# Designing an antibody Fv against a DUF3081 protein

Our target is a DUF3081 family protein from Neptunomonas: MDHKLDIQTALQAFFKITQHGEKIGDDYVLDGIRANSSIDGYTVTLKDNNVEVSIFFHNKYSVETSSRGHFNQFLDTLSLINKKDYE

Our starting antibody Fv: VH: EVQLVQSGAEVKKPGESLKISCKGSGYTFTDYAIGWVRQMPGKGLEWMGVIIPRFDYIRYSPSFQGQVTISADKSISTAYLQWSSLKASDTAMYYCARGNLFEPLENLFGKLEVWGKGTTVTVSS VL: QSVLTQPPSASGTPGQRVTISCSGSSSDDIGDFVYWYQQLPGTAPKLFIYRNNERPSGVPDRFSGSKSGTSASLAISGLRSEDEADYYCAAYDSSLNAAVFGTGTKVTVL

Predicted structure:
């Protein structure tokens, strides 16, 4: 079974990371998550040390992860980012 | 085909309320942002603000904060711009434009790929 | 507040190269990317350049953009009569958390 991603949660986290995160080169970094988008604007990437998620046009996605446990932690981090109030 | 269909021209008097609309068609409305841009007669473009319907997120330019209300109804793929009390200085063309949600915030606000044809608002006594 | 300053006008004859500048003030915190819009008389603006130098599909390659520091430039090579329009730069201003349009440049083809 492929790892399931809630695209709504992931895109909301991408938005918050690009709003509140530190820009480092072409990346935005917030709370251990690194966010990037492709030059053409059709691919969003979110990653940490263990997990990389890519979201594509038409609500398609891919997940690269070292383990299910690391992926679950990654999802928990995205959910916390979405809940946290950044000044 | 992707379109933003704006409501028709308005002729109003100072003090009247107004709500103009921007209907998205040919795409999934909640996958994009809608920005609003004012152009006063003979003047340049002014960014008014943006709504991201998927997140119920609204951001105004400081010049327009408290002057207008931006909203959306996702069920009919429509964004709105409204005034509670029009002034003569609100006479302008108002455009809606679509931004790609897969952009970083910096690009989202400034990269407006699809534009409506505009709604002319005339406010005179 | 932030202003992206453009020359009010620019002109050329058919075939010439026309360049339009777009400058932030030293106090502006303009983001890394500048966008350019063409507005033909009586029509809505159209995106011509994004991310400083990228062209959307359908925009002729004689339009090019560049950015250096707080200054950006749109160049039109091989100027044609249909290029007569108003041109606006735009950028994100982090101090406002908002987009800002430039003051606009009317390009006239002589």
């Amino acid at each position: 079974m492929d790892h399931k991603l809630d695209i709504q949660t992931a895109l909301q986290a991408f938005f918050k990371i690009t709003q509140h995160g530190e820009k480092i080169g072409d990346d935005y970094v917030l709370d251990g998550i690194r966010a990037n988008s492709s030059i053409d604007g059709y691919t969003v990437t979110l990653k940490d040390n263990n997990v990389e998620v890519s979201i594509f046009f038409h609500n398609k996605y891919s997940v690269e992860t070292s383990s299910r446990g690391h992926f679950n932690q990654f999802l928990d981090t995205l959910s916390l980012i979405n809940k946290k109030d950044y000044e | 085909e992707v379109q933003l269909v704006q409501s028709g021209a308005e002729v109003k008097k100072p003090g009247e309320s107004l709500k103009i609309s921007c209907k998205g068609s040919g795409y999934t409305f909640t996958d994009y942002a809608i920005g609003w841009v004012r152009q006063m007669p003979g003047k340049g473009l002014e960014w008014m603000g943006v709504i991201i319907p998927r997140f119920d997120y609204i951001r105004y330019s400081p010049s327009f904060q408290g002057q207008v209300t931006i909203s959306a109804d996702k069920s009919i793929s429509t964004a709105y711009l409204q005034w509670s009390s029009l002034k003569a200085s609100d006479t302008a063309m108002y455009y809606c434009a679509r931004g790609n949600l897969f952009e970083p915030l910096e690009n989202l606000f400034g990269k407006l790929e699809v534009w409506g044809k505009g709604t002319t608002v005339t406010v005179s006594s | 507040q932030s202003v992206l300053t453009q020359p009010p006008s620019a002109s050329g004859t058919p075939g010439q190269r026309v360049t339009i500048s777009c400058s932030g003030s030293s106090s502006d915190d303009i983001g890394d990317f500048v966008y350019w819009y063409q507005q033909l008389p009586g029509t809505a603006p159209k995106l011509f350049i994004y991310r400083n130098n990228e062209r959307p599909s359908g925009v002729p390659d004689r339009f090019s953009g560049s950015k250096s520091g707080t200054s950006a430039s749109l160049a039109i090579s091989g100027l044609r009569s249909e290029d007569e329009a108003d041109y606006y730069c735009a950028a994100y201003d982090s101090s406002l958390n908002a987009a800002v349009f430039g003051t606009g440049t009317k390009v006239t083809v002589l």

The site combines a helical face, including Gln8, Leu11, Phe15, Thr18 and Gln19, with strands carrying Lys23, Tyr28, Ser37, Val44 and Ile55 through Phe57, and the loops beside them. CDR-H2 lies against the helix, while CDR-H3 reaches across both helix and strands.

Antibody residues carry the label VH or VL and are numbered sequentially along each chain; unlabelled residues are the target's. Every structure and change in binding you will meet is computed, and none is measured. We compare each variant with the reference, the best design so far.

## VH Asp31→Arg, VH Glu103→Pro, VL Tyr50→Leu

Provided these three mutations are present, the binder's hold on the target is predicted to loosen. VH Asp31 has no stable contact to lose, while VH Glu103 and VL Tyr50 only graze the region around Asp40. The variant cannot be placed reliably. Proline may strain CDR-H3, but we cannot single it out.

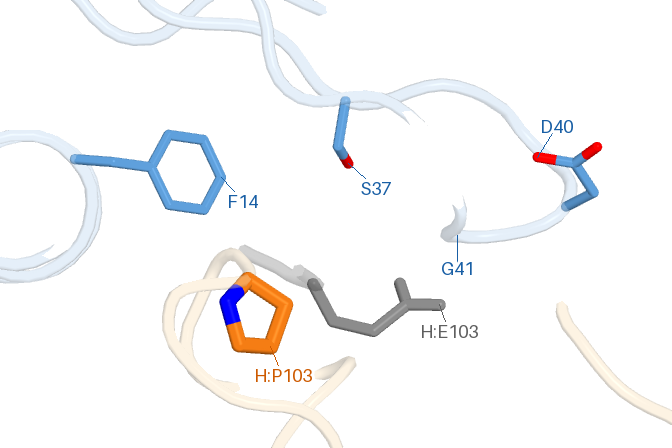
VH Glu103→Pro, overlaid on the reference pose near Phe14, Ser37, Asp40 and Gly41, with the old side chain gray, the new one orange and the target blue. The close-ups each come from a single predicted structure, whose polar contacts are dashed; a bond that most other predictions lack is treated as absent in the text.

## VH Arg54→Gln, VH Phe55→Trp, VL Arg51→Asn

The predicted effect of this set on binding: probable impairment. In the reference, VH Arg54 hydrogen-bonds to Gln8, VH Phe55 rests on Leu11, Gln12 and Phe15, and VL Arg51 hydrogen-bonds to Ser37 and the Ser38 backbone. No dependable pose emerges, so shortened polar reach and a bulkier ring remain only suspects.

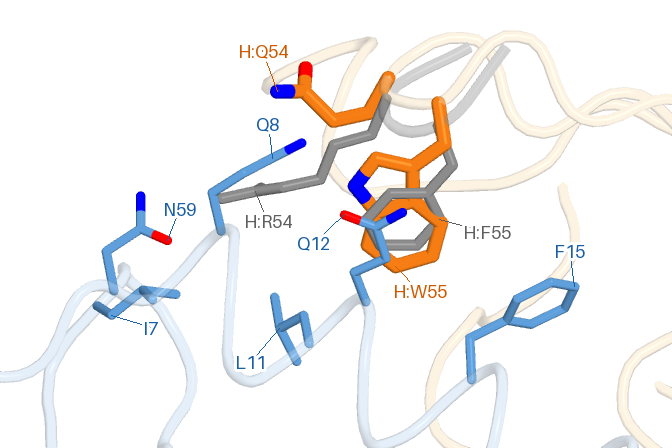
VH Phe55→Trp and VH Arg54→Gln, overlaid on the reference pose beside Gln8, Leu11, Gln12 and Phe15.

## VH Arg54→Leu, VH Leu101→Met, VH Leu105→His

Following these mutations, the Fv is predicted to bind far more strongly. VH Leu54 gives up hydrogen bonding to Gln8 and nestles against Gln8 and Leu11. VH Met101 also reaches Leu11, where the old leucine just brushed Phe14. VH His105 preserves the packing on Phe15, Thr18 and Gln19 and the backbone hydrogen bond to Thr18.

Elsewhere, VH Leu108 meets Phe15, and VL Arg51 loses its bond to Ser38. Better burial of the helix's hydrophobic face plausibly contributes. We carry all three mutations forward as the new reference.

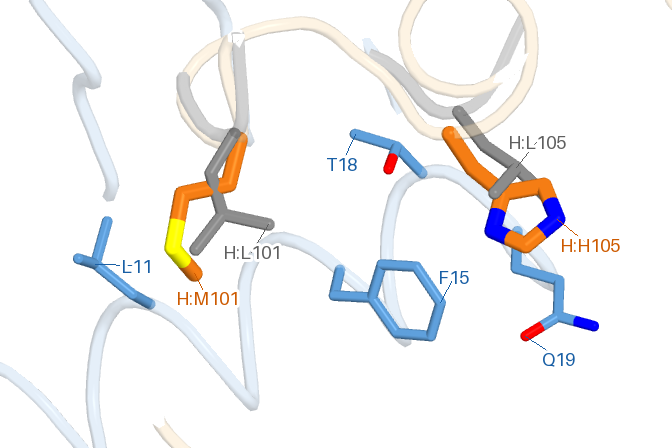
VH Leu105→His and VH Leu101→Met beside Leu11, Phe15, Thr18 and Gln19.

## VH Leu54→Thr, VH Phe55→Lys, VH Tyr57→Phe

With these CDR-H2 mutations in place, the modelled grip loosens sharply. The original residues together cover Gln8, Leu11, Gln12 and Phe15; the variant's position is too uncertain to trace new contacts. A smaller polar group and a positive charge would presumably make a poor cover for that greasy surface.

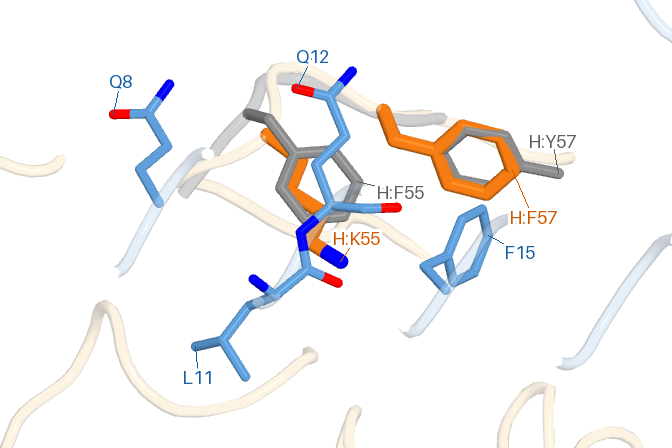
VH Phe55→Lys and VH Tyr57→Phe, overlaid on the reference pose near Leu11, Gln12 and Phe15.

## VH His105→Leu

For VH His105→Leu, the computed verdict is a large impairment. Leucine keeps Phe15, Gln19 and the backbone bond to Thr18 but stops packing against Thr18, while VH Leu54 gains a backbone hydrogen bond to Gln8. These small shifts hardly explain the drop. Still, this lone reversal shows that histidine is favored over leucine in this background.

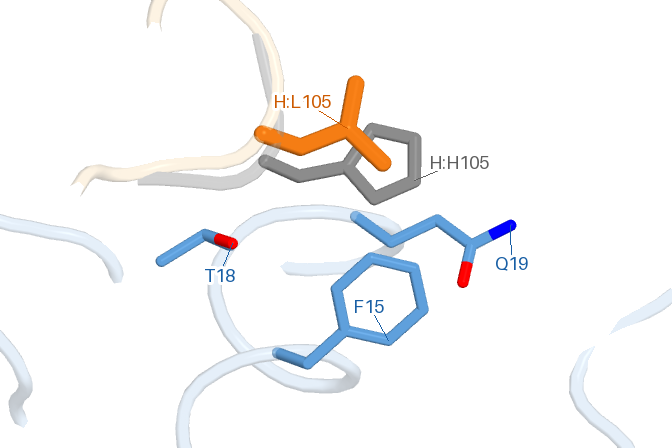
VH His105→Leu beside Phe15, Thr18 and Gln19.

## VH Phe102→Leu

Following VH Phe102→Leu, predicted binding is much weaker. The phenylalanine at this CDR-H3 position sits among Leu11, Tyr42, Thr43, Val44, Ile55, Phe56 and Phe57. Leucine lets go of Leu11, Thr43 and Ile55. Both side chains are hydrophobic, so we infer that the pocket needs the size and flat shape of the ring.

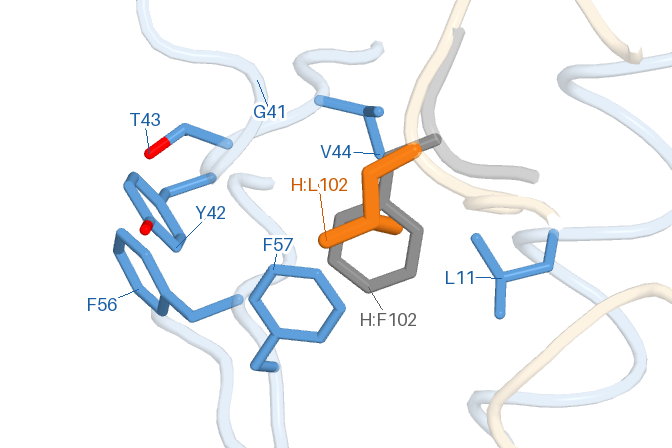
VH Phe102→Leu among Leu11, Tyr42, Thr43, Val44, Phe56 and Phe57.

## VH Ile52→Arg, VH Leu54→Ile, VH Glu103→Asp

Provided this trio is present, we expect a far looser hold. In the reference, VH Ile52 leans on Phe15, VH Leu54 covers Gln8 and Leu11, and VH Glu103 skims the target. The new contacts are unresolved. Crowding a long, charged arginine against Phe15 is one possible cost.

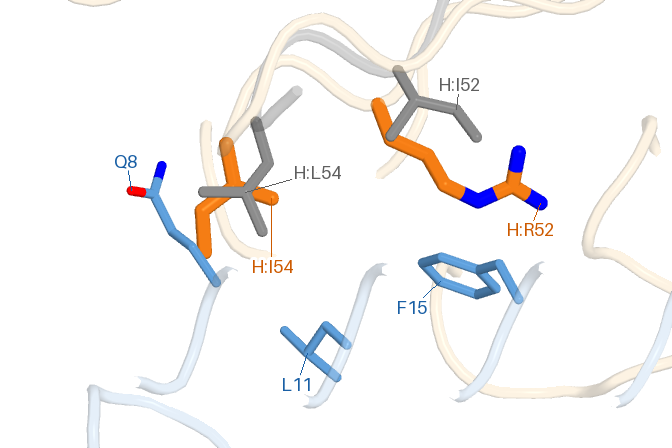
VH Leu54→Ile and VH Ile52→Arg near Gln8, Leu11 and Phe15.

## VL Asn97→His

VL Asn97→His on this target: a large predicted impairment. The asparagine in CDR-L3 lightly touches Gln19, and histidine finds no lasting partner. VH Met101 also slips off Leu11. The contacts leave the size of this effect unexplained, but notice that even a marginal position can be sensitive.

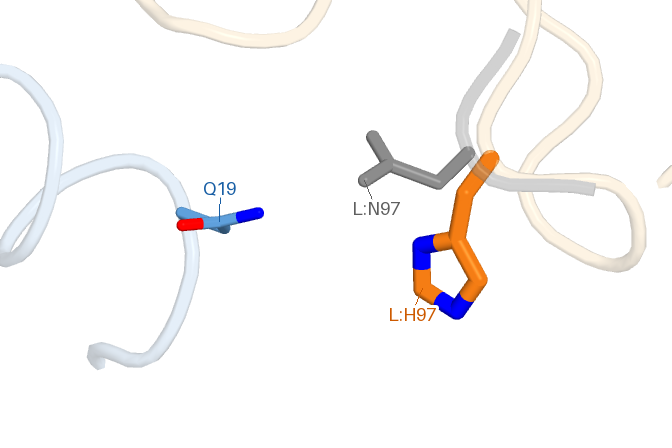
VL Asn97→His near Gln19.

## VH Asp31→Leu, VH Tyr57→Met, VH Asn100→Gln

After these mutations, the Fv is expected to bind much more weakly. VH Asp31 had grazed Phe57 and His58, VH Tyr57 had rested on Phe15, and VH Asn100 had hydrogen-bonded to the Gly41 backbone. We get no trustworthy pose. A longer amide might misalign that bond, and methionine offers Phe15 no ring.

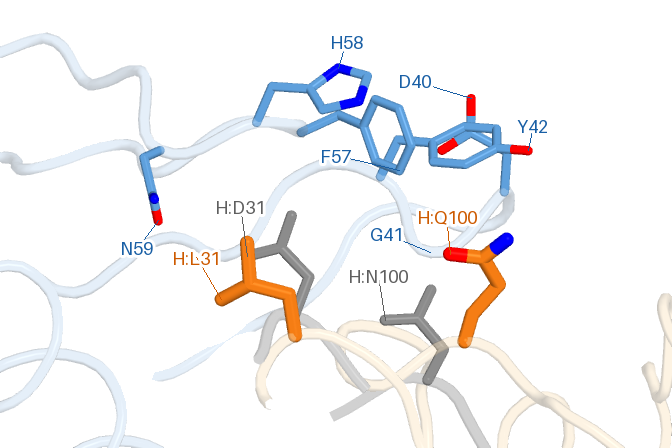
VH Asn100→Gln and VH Asp31→Leu near Gly41, Tyr42, Phe57 and His58.

## VH Tyr32→Asn, VH Phe55→His, VL Tyr50→Glu

With this combination, the predicted hold slackens greatly. In the reference, VH Tyr32 lies against Phe57, VH Phe55 against Gln12 and Phe15, and VL Tyr50 at the edge of Ile39. Each becomes more polar, which probably suits these largely nonpolar partners badly, although the variant's placement is too doubtful to check.

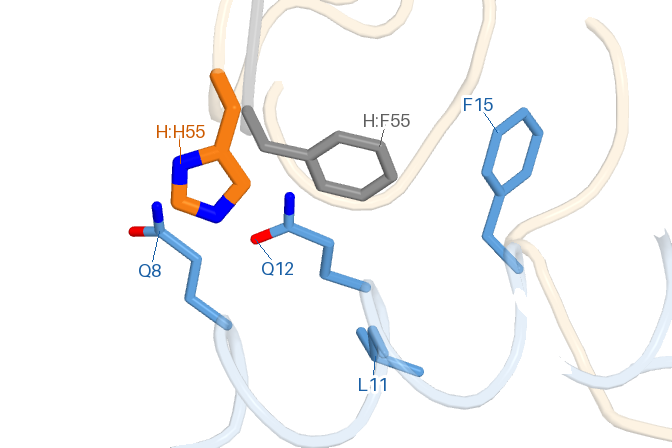
VH Phe55→His, overlaid on the reference pose beside Gln8, Leu11, Gln12 and Phe15.

## VH His105→Val, VL Phe33→Leu, VL Glu54→Leu

The computed effect of these three: probable improvement. VH Val105 retains Phe15, Gln19 and the backbone bond to Thr18. Like leucine, it lacks the packing on Thr18, so that contact alone cannot account for this position's preferences. The VL mutations give up faint contacts with Lys23 and Ile39, respectively.

Nearby, VH Glu103 settles against Gly41 and VH Pro104 against Ser37, while VH Phe102 leaves Tyr42. Perhaps CDR-H3 seats better, though no single mutation can claim the credit. This becomes our reference.

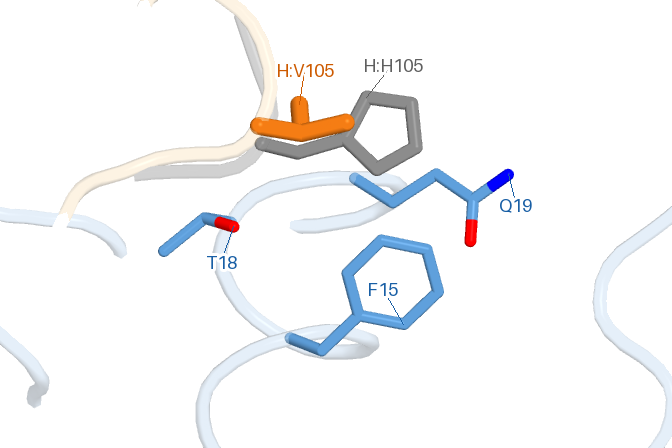
VH His105→Val beside Phe15, Thr18 and Gln19.

## VH Leu54→Arg, VH Val105→Leu, VL Asp28→Asn

Following these mutations, modelled binding is far weaker. VH Arg54 hydrogen-bonds to Gln8 and Asn59 while still covering Gln8 and Leu11, and VL position 28 stays clear of the target. But VH Leu105 lacks the backbone bond to Thr18, VH Met101 leaves Leu11, and VH Phe102 loses Ile55 and its backbone bond to Ser37.

Fresh packing on Leu11, Tyr42 and Ile39 does not compensate. The seating of CDR-H3 seems to matter more than added bonds at the rim.

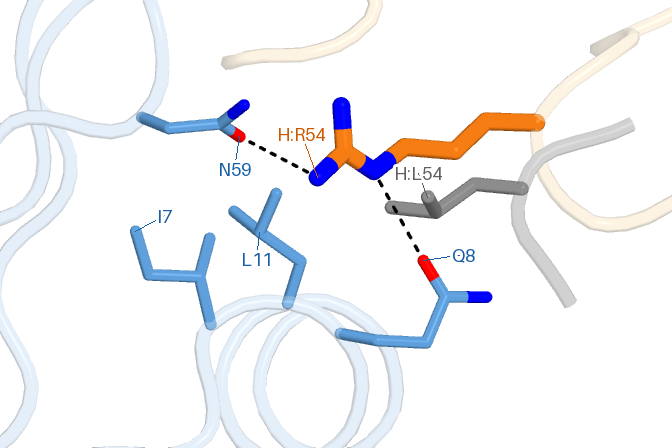
VH Leu54→Arg near Ile7, Gln8, Leu11 and Asn59.

## VH Asn100→Glu, VH Pro104→Gly, VH Glu106→Asp

Provided these CDR-H3 mutations are present, the hold is expected to loosen severely. At stake are VH Asn100's bond to Gly41, VH Pro104's fit against Thr18, Tyr28 and Ser37, and VH Glu106's salt bridge to Lys23 and hydrogen bond to Tyr28. No reliable pose results. Glycine may leave the loop floppy, and aspartate may fall short of its partners.

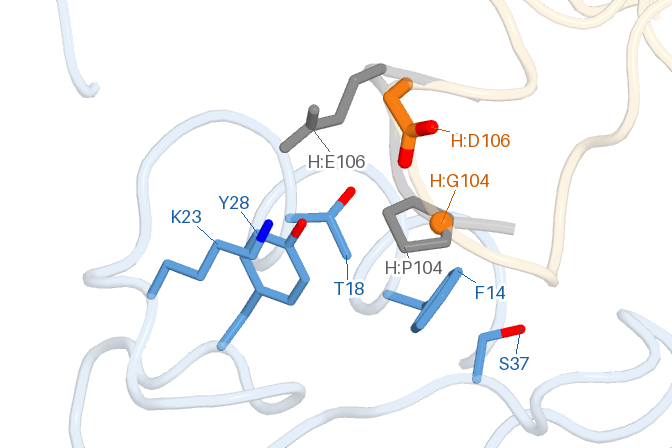
VH Pro104→Gly and VH Glu106→Asp, overlaid on the reference pose near Thr18, Lys23, Tyr28 and Ser37.

## VH Pro104→Asp, VH Glu106→Gln, VL Asp32→Tyr

The prediction for this set: a large impairment. VH Asp104 stays on Thr18 and Tyr28, even hydrogen-bonding to the latter, but loses Ser37, as does the backbone of VH Phe102. VH Gln106 makes no lasting contact, and VL Tyr32 simply leans on Lys23. That lysine is left without its salt bridges, a likely part of the cost.

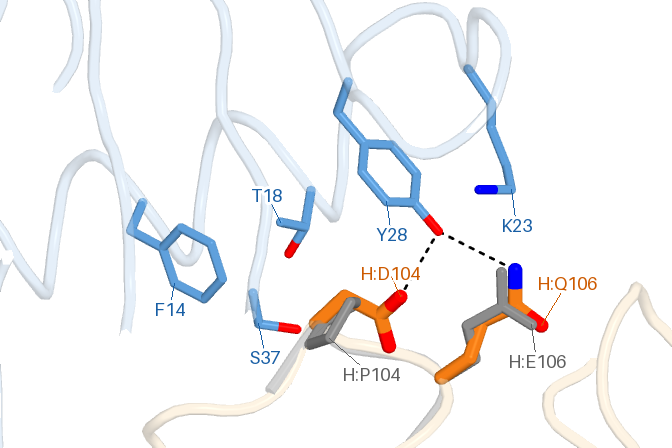
VH Pro104→Asp and VH Glu106→Gln near Thr18, Lys23, Tyr28 and Ser37.

## VH Tyr32→Val, VH Val105→Pro, VL Tyr92→Pro

After these mutations, predicted binding is again much weaker. VH Val32 no longer reaches Phe57, and VL Pro92 drops a slight touch on Gln19. VH Pro105 rests on Thr18 and Gln19 but loses Phe15 and the backbone bond to Thr18, as you might expect of a residue with no amide hydrogen.

CDR-H2 also sheds some helix packing, and VH Pro104 leaves Ser37. New contacts with Asp40 and Tyr42 apparently fail to repay these losses.

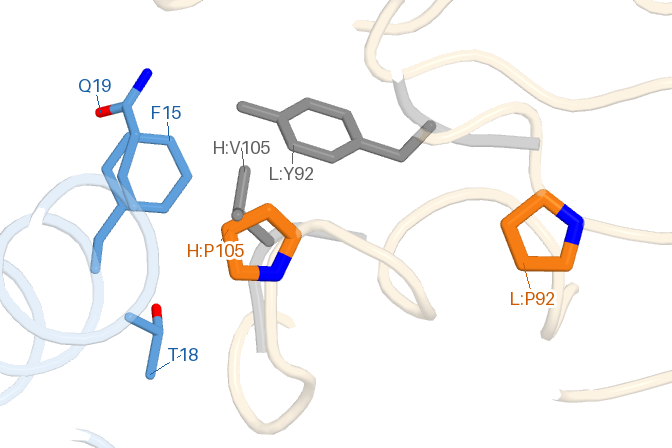
VH Val105→Pro and VL Tyr92→Pro near Phe15, Thr18 and Gln19.

## VH Tyr57→Arg, VH Pro104→Thr, VH Phe109→Tyr

With these three in place, the computed grip loosens greatly. In the reference, VH Tyr57 and VH Phe109 both touch Phe15, and VH Pro104 fits against Thr18, Tyr28 and Ser37. The variant has no convincing pose. Added polarity around Phe15 and a less rigid loop are both plausible causes.

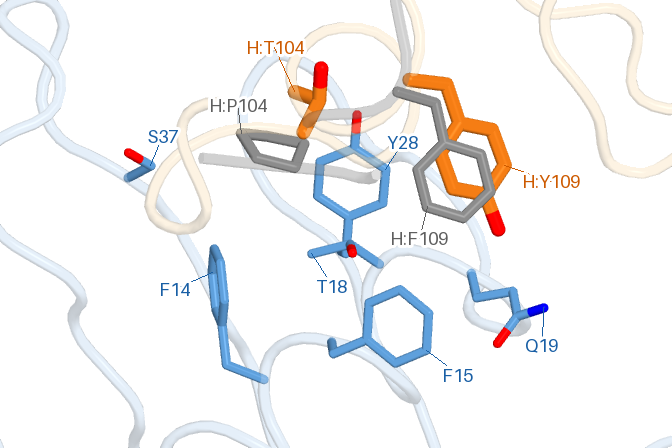
VH Pro104→Thr and VH Phe109→Tyr, overlaid on the reference pose near Phe15, Thr18, Tyr28 and Ser37.

## VH Met101→Ile

VH Met101→Ile on this target: probable improvement in predicted binding. Methionine packs against Leu11, whereas isoleucine only skims Leu11 and Phe14, so contacts do not explain the gain. The branched, less flexible side chain may steady the loop beside VH Phe102. We keep this mutation.

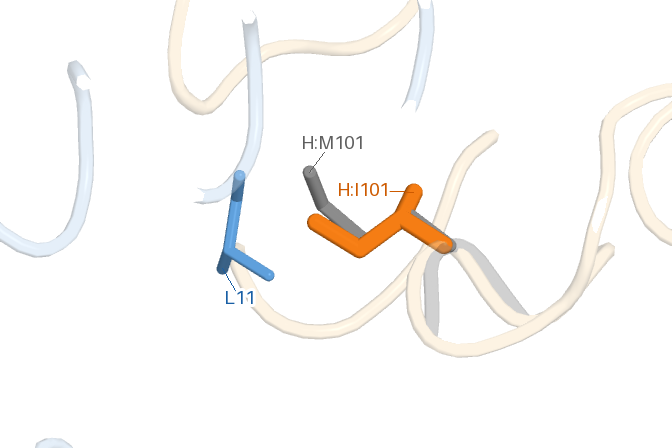
VH Met101→Ile near Leu11.

## The resulting design

That last variant is the best overall: VH: EVQLVQSGAEVKKPGESLKISCKGSGYTFTDYAIGWVRQMPGKGLEWMGVIIPLFDYIRYSPSFQGQVTISADKSISTAYLQWSSLKASDTAMYYCARGNIFEPVENLFGKLEVWGKGTTVTVSS VL: QSVLTQPPSASGTPGQRVTISCSGSSSDDIGDLVYWYQQLPGTAPKLFIYRNNLRPSGVPDRFSGSKSGTSASLAISGLRSEDEADYYCAAYDSSLNAAVFGTGTKVTVL

It differs from the start by VH Arg54→Leu, VH Leu101→Ile, VH Leu105→Val, VL Phe33→Leu and VL Glu54→Leu. Its predicted binding is far stronger, and its interface is modelled with confidence. Around the edges, VH Thr28 and VH Asp31 hydrogen-bond to His58, and VL Asn97 to Gln19.

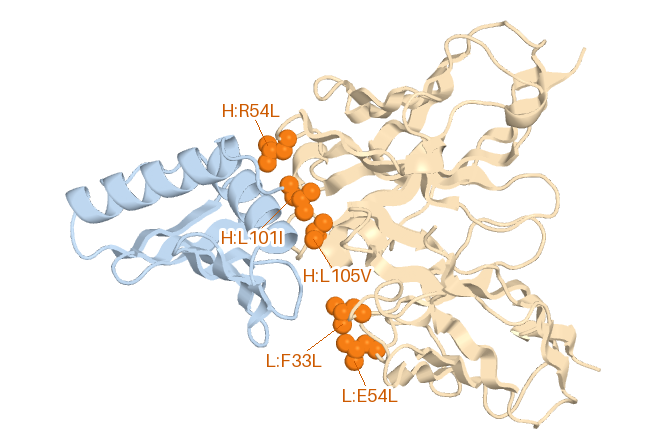
The whole final complex, with the target pale blue, the binder pale orange and the side chains that differ from the start as orange spheres.

## What this target wants

The predictions favor an aromatic anchor at VH 102, filling the pocket of Leu11, Val44, Ile55, Phe56 and Phe57. They favor a hydrophobic cover for the helix: VH Leu54 over Leu11, and VH Ile52, VH Phe55, VH Tyr57, VH Leu108 and VH Phe109 around Phe15. On the other side, VH Tyr32 supplies a ring against Phe57.

In CDR-H3, the favored pattern is isoleucine at VH 101, proline at VH 104 and compact valine at VH 105, with backbone bonds to Ser37 and Thr18. The polar partners to preserve are VH Asn100 for Gly41, VL Asn97 for Gln19, and the acidic VH Glu106 and VL Asp32 for Lys23.

Single mutations argue against leucine at VH 102 or VH 105 and histidine at VL 97. More tentatively, since the mutations come in groups, the predictions discourage placing charge near Phe15, stripping the acids from around Lys23, or moving proline into or out of CDR-H3.